# A nanobody against a DUF427 domain-containing protein

The target, a DUF427 domain-containing protein from Hyphomicrobiales: MPEKPVRIPGPDHPITIEANPARVVVTLAGRVIADSRRALTLREASYPPVQYIPRDDVDMSLLETSLHTTYCPYKGQCSYYSIPFGGEGAVNAAWSYEAPYQSVVAIKDHLAFYPDRVDRIAQD

The starting nanobody, numbered sequentially along its chain: EVQLVESGGGLVQAGGSLRLSCVASGISLENIVMAWYRQPPGNERDWVATIIADRTFYADSVKGRFTVSRDNAKNTLYLQMNSLEPEDTATYYCWDNRHYIWGQGTLVTVSS

All structures and binding effects here are computed and would need experiments to confirm them.

## The target strand around Ile17

We begin with N31I and N97D. The binder's Asn31, in CDR1, rests against target Ala19 and shares a backbone hydrogen bond with it, while Asn97, in CDR3, hydrogen-bonds to the backbone of target Ile15 and Ile17. Once both substitutions are in, predicted affinity is far lower. No reliable complex emerges, and the starting design remains our reference. Aspartate lacks asparagine's hydrogen-bond donor, which may matter, though either change could be responsible.

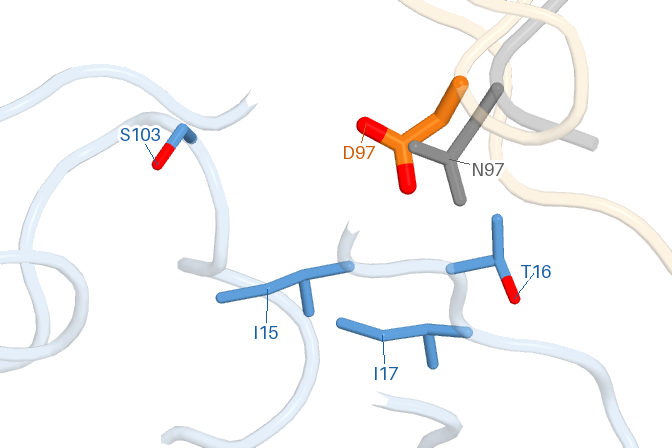
N97D near target Ile15, Thr16 and Ile17, with the old side chain gray, the new one orange and the target's residues blue. Here and below, any dashes link polar atoms that lie close in one sampled model; the text goes by what most predictions agree on, which may be fewer bonds.

Next come V33L and Y100D. The binder's Val33 touches target Ile17; Tyr100 lies over target Pro9, Gly10, Pro14, Ile15 and Thr16 and hydrogen-bonds to the Ile15 backbone. With this pair, the predicted interaction is reinforced, giving us a new reference. Leu33 keeps the Ile17 contact and binder Ile52 gains one, while binder Thr50 loses target Val105. Asp100 only grazes target Pro11. Perhaps better hydrophobic packing outweighs the lost ring, but we cannot separate the two.

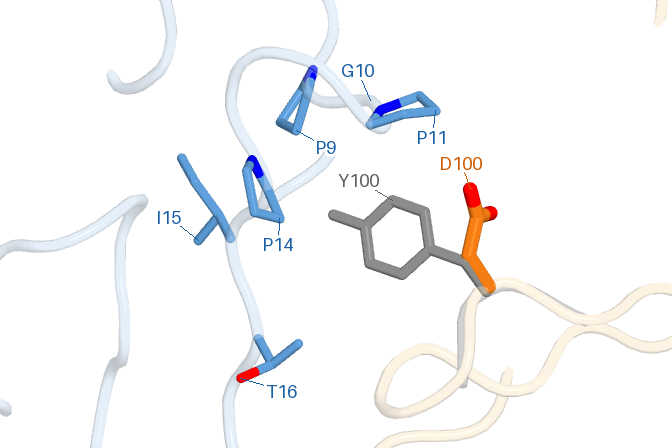
Y100D beside target Pro9, Gly10, Pro11, Pro14, Ile15 and Thr16.

Now take N31I with L33D, replacing the binder's contacts with target Ala19 and Ile17. Relative to the reference, predicted binding deteriorates sharply, and the binder's placement becomes uncertain. Putting a charge against hydrophobic Ile17 is a plausible cause, although N31I may contribute.

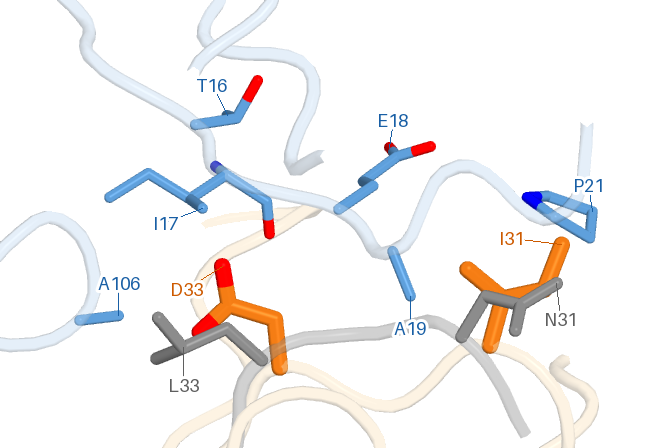
N31I and L33D, laid onto the earlier pose, near target Ile17, Ala19 and Pro21.

## CDR1 and CDR2 at the strand and His110

L33F and R55Y replace the binder's leucine against target Ile17 and a CDR2 arginine that hydrogen-bonds to target His110. Together they make the modelled interaction much weaker, with no dependable docking. Either rigid ring might fit poorly where a more flexible chain sat.

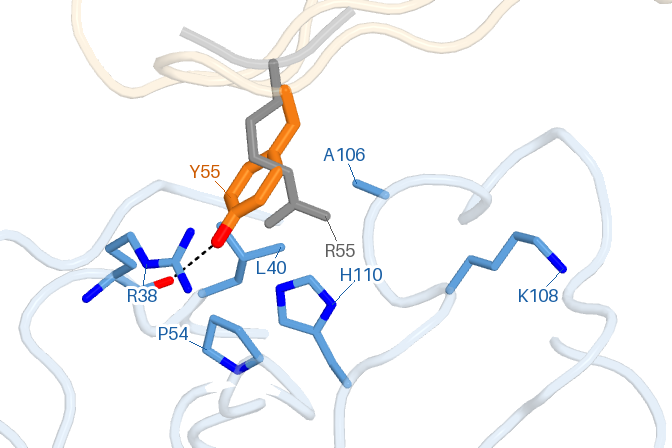
R55Y near target Leu40, Ala106 and His110.

What about L33A alone, trimming that same leucine against target Ile17? The result is predicted to be a far looser binder than the reference. Ala33 hardly reaches Ile17, and binder Thr50 regaining target Val105 does not compensate. This position seems to need enough hydrophobic bulk to bridge the gap.

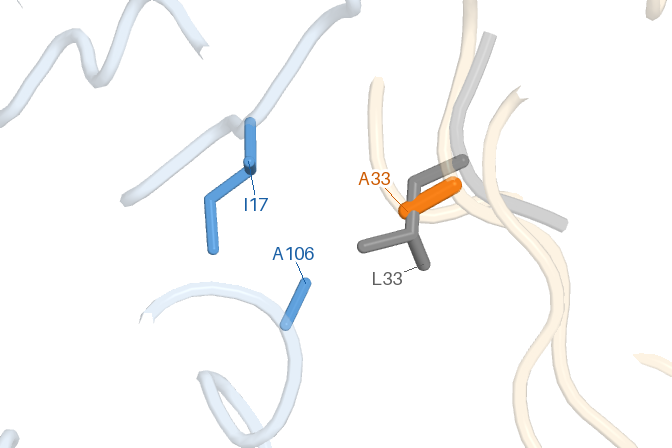
L33A beside target Ile17 and Ala106.

N31D and L33F again change the CDR1 residues facing target Ala19 and Ile17. As long as both are included, the binder is expected to fall far behind the reference. Its position on the target is unresolved. The ring may crowd Ile17, or the charge may suit nonpolar Ala19 poorly.

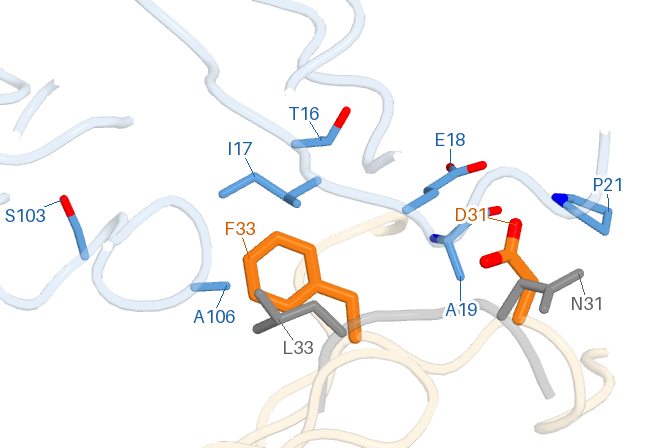
L33F and N31D, laid onto the earlier pose, near target Ile17, Glu18 and Ala19.

## The target helix and the CDR3 polar contacts

We turn to F57Y and R98N. The binder's Phe57, in CDR2, sits against Val105 and Ala106 of a target helix, and Arg98, in CDR3, contacts target Glu18 through a salt bridge. Once these substitutions are made, predicted affinity drops steeply, and no trustworthy arrangement appears. Asparagine cannot form the salt bridge, and tyrosine brings a hydroxyl to a nonpolar patch; both could be costly.

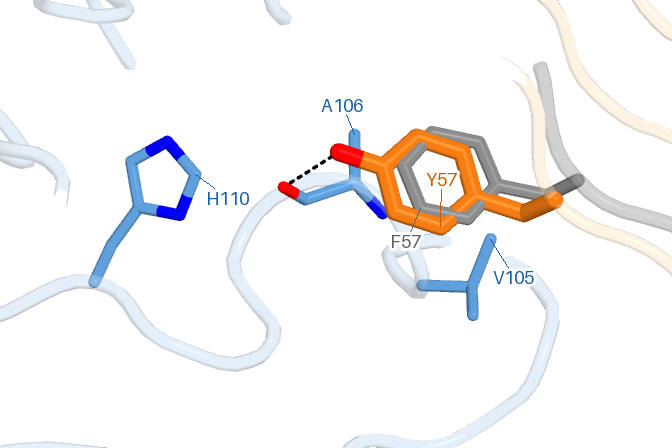
F57Y near target Val105, Ala106 and His110.

N97E and R98I alter neighbors in CDR3. The binder's Asn97 bonds to the target backbone at Ile15 and Ile17 and also touches Thr16, while Arg98 pairs with target Glu18. With these changes, the computed interaction is severely undermined, leaving the binding mode unclear. Removing a positive charge and adding a negative one near Glu18 is probably unfavorable.

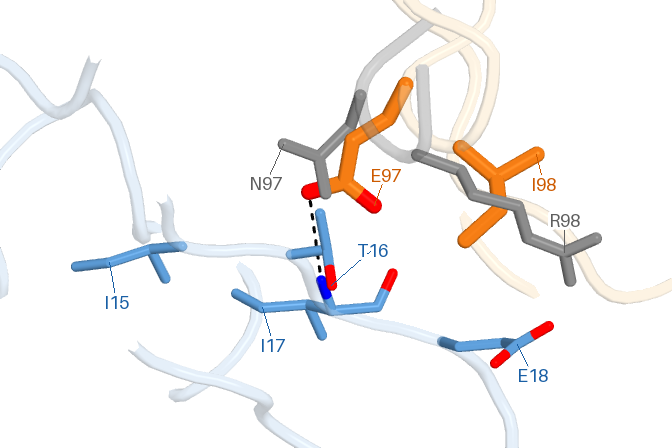
N97E and R98I along target Ile15, Thr16, Ile17 and Glu18.

Consider N97S by itself, at the binder's link to the backbone of target Ile15 and Ile17. Against the reference, predicted binding deteriorates greatly. Ser97 only brushes target Thr16 and Ile17, and the hydrogen bonds disappear. Polarity alone seems insufficient: asparagine's amide has the reach, plus both a donor and an acceptor, to engage a strand's backbone.

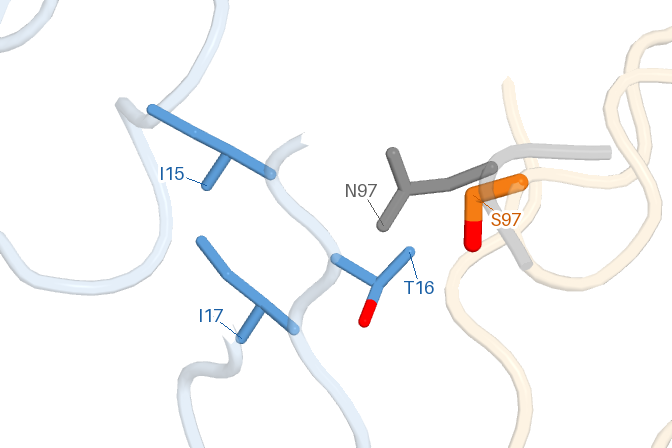
N97S beside target Ile15, Thr16 and Ile17.

F57L and N97W change the binder's ring on target Val105 and Ala106 and its amide on the strand. Relative to the reference, they make the predicted interaction far weaker, and the complex cannot be modelled with confidence. Tryptophan is unlikely to reproduce asparagine's bonds, while leucine may cover less of the helix.

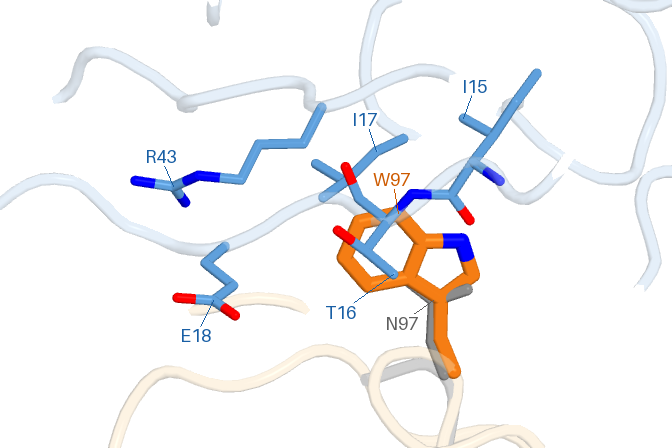
N97W, laid onto the earlier pose, near target Ile15, Thr16, Ile17 and Glu18.

## CDR1 and CDR2 around Ala19

Now it is N31L we evaluate, where the binder's asparagine touches target Ala19 and bonds to it through the backbone. The result is predicted to bind more tightly and becomes the reference. Leu31 keeps both interactions and also reaches target Pro21. A backbone bond can survive a change of side chain, and leucine probably suits this nonpolar pair better. The earlier isoleucine and aspartate came with other changes, so their own effects remain unknown.

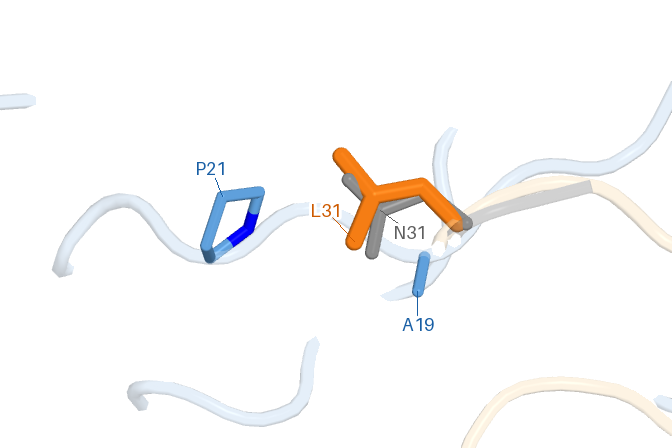
N31L beside target Ala19 and Pro21.

I52V and A53G shrink adjacent CDR2 residues. The binder's Ile52 touches target Ile17, Glu18, Ala19 and Leu40; Ala53 just skims Ala19. With both included, the binder is expected to track the reference closely, and neither is retained. Val52 loses only Ile17, and Gly53 still skims Ala19. Binder Leu33 gains a backbone hydrogen bond with Ile17, and framework Trp47 gains contact with target Val105, so losses and gains may cancel.

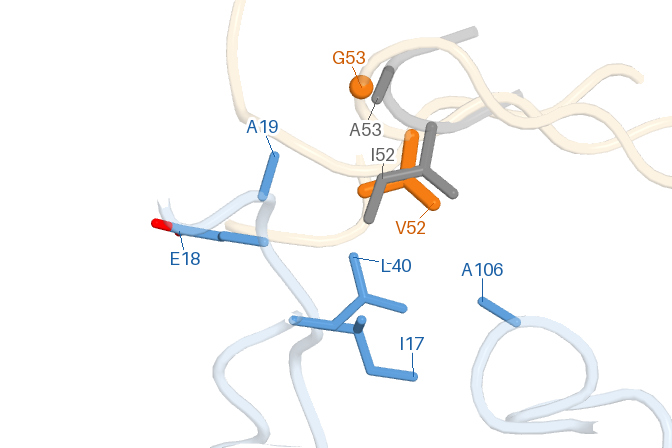
I52V and A53G near target Ile17, Glu18, Ala19 and Leu40.

L33F and F57W enlarge the binder's contacts with target Ile17 and with Val105 and Ala106. Once both are present, predicted affinity is much lower, with no convincing fit. Crowding is a reasonable guess. Every design carrying Phe33 has fared badly, although always with a second substitution.

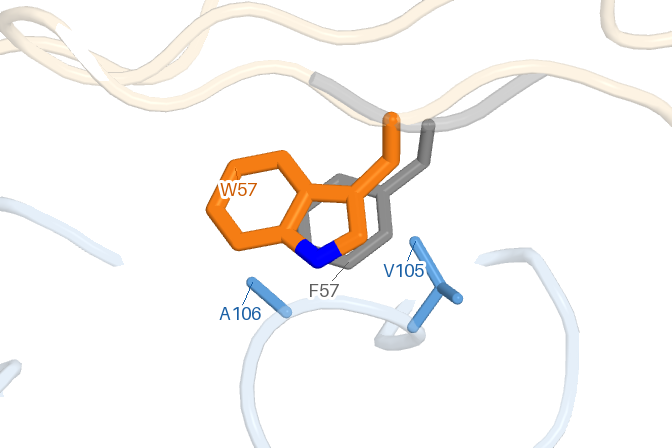
F57W beside target Val105 and Ala106.

## CDR2 and CDR3 along the strand and loop

R98I on its own removes the binder's salt bridge to target Glu18. Due to this substitution, the predicted interaction is undermined, and we keep the reference. Ile98 does make contact with target Thr16 and Glu18, but nonpolar contact apparently cannot replace the charge pairing.

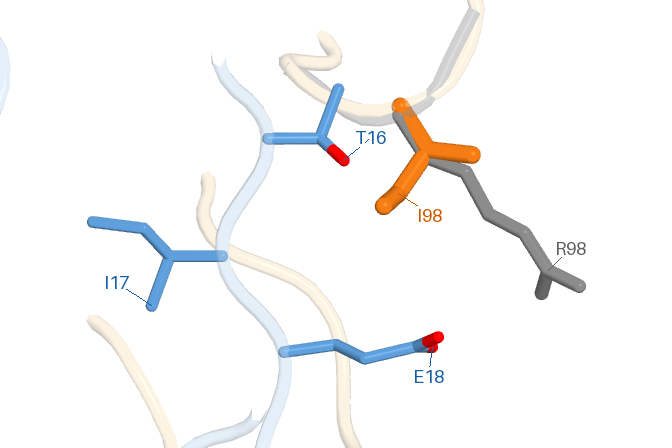
R98I near target Thr16, Ile17 and Glu18.

Here is I52V with H99N. The binder's Ile52 touches target Ile17, Glu18, Ala19 and Leu40, while His99, in CDR3, has no lasting target contact. Predicted binding improves, and both substitutions enter the reference. Val52 again keeps all but Ile17, and Asn99 makes no stable contact either. The contacts do not explain this gain, and neither substitution is tested alone.

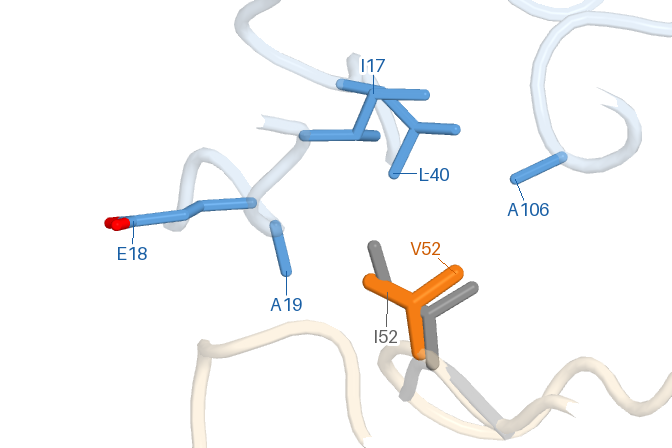
I52V among target Ile17, Glu18, Ala19 and Leu40.

N97Y and R98N replace the binder's amide on the target strand and its partner for target Glu18. They make the modelled interaction far weaker than the reference's, and no credible orientation is found. Giving up both the backbone bonds and the salt bridge probably explains this, in line with the single substitutions at these positions.

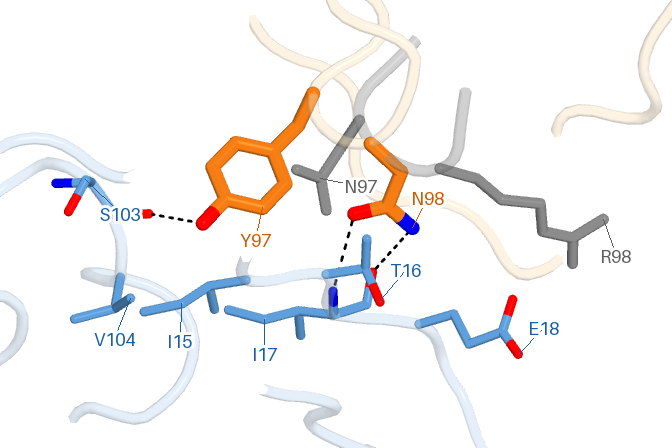
N97Y and R98N along target Ile15, Thr16, Ile17 and Glu18.

Now we evaluate R55N and D100Y. The binder's Arg55 by this point only grazes target His110, and Asp100 has no persistent contact. The resulting binder is predicted to be tighter and becomes the reference. Asn55 lightly touches target Leu40 and His110. Tyr100 again covers target Pro9, Gly10, Pro14 and Ile15 and bonds to the Ile15 backbone. Aromatic rings sit well against prolines, so tyrosine is the likelier contributor, and the earlier gain may have come despite Y100D. Neither pairing proves that.

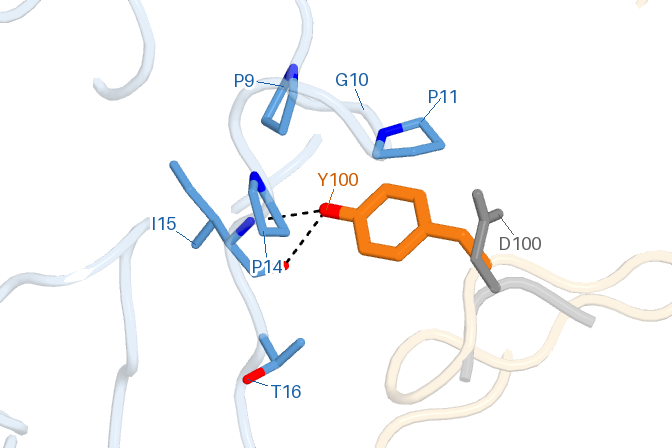
D100Y beside target Pro9, Gly10, Pro14 and Ile15.

## The whole interface

That last design is the best overall, predicted to bind far better than the start, with a confidently modelled interface. It carries N31L, V33L, I52V, R55N and H99N, with Tyr100 restored.

Its sequence: EVQLVESGGGLVQAGGSLRLSCVASGISLELILMAWYRQPPGNERDWVATIVADNTFYADSVKGRFTVSRDNAKNTLYLQMNSLEPEDTATYYCWDNRNYIWGQGTLVTVSS

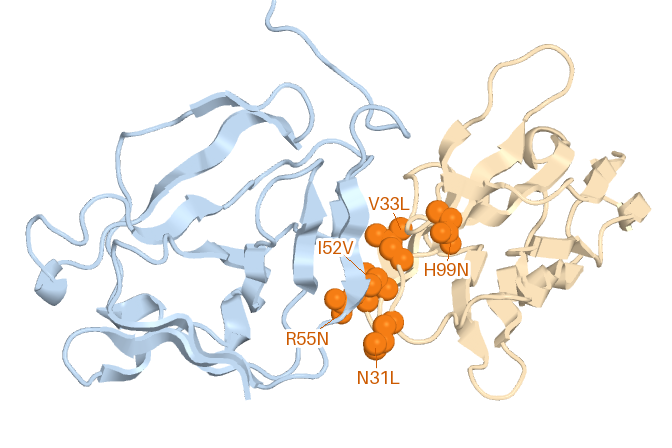
The final complex, with the target pale blue, the binder pale orange and side chains that differ from the start as orange spheres.

So what does this target want? The predictions favor a binder that follows its strand from Ile15 to Ala19. On the binder, that means Asn97 bonding to the strand's backbone, positively charged Arg98 opposite Glu18, Leu33 against Ile17, and Leu31 over Ala19 and Pro21, with both leucines also making backbone hydrogen bonds.

Around that core, the favored design places Tyr100 on the target's proline-rich loop, Val52 near target Ala19 and Leu40, and Phe57 on target Val105 and Ala106. In the binder's framework, Trp47 touches target Gln102 and Val105, and Tyr37 hydrogen-bonds to Gln102. These roles rest on modelled contacts rather than isolated substitutions.

The predictions argue most directly against shortening the binder's Leu33 to alanine, reducing Asn97 to serine, or trading Arg98's charge for a hydrophobic side chain. They also discourage a ring or negative charge at binder positions 33 and 97, and replacing Phe57, though that evidence comes only from paired substitutions.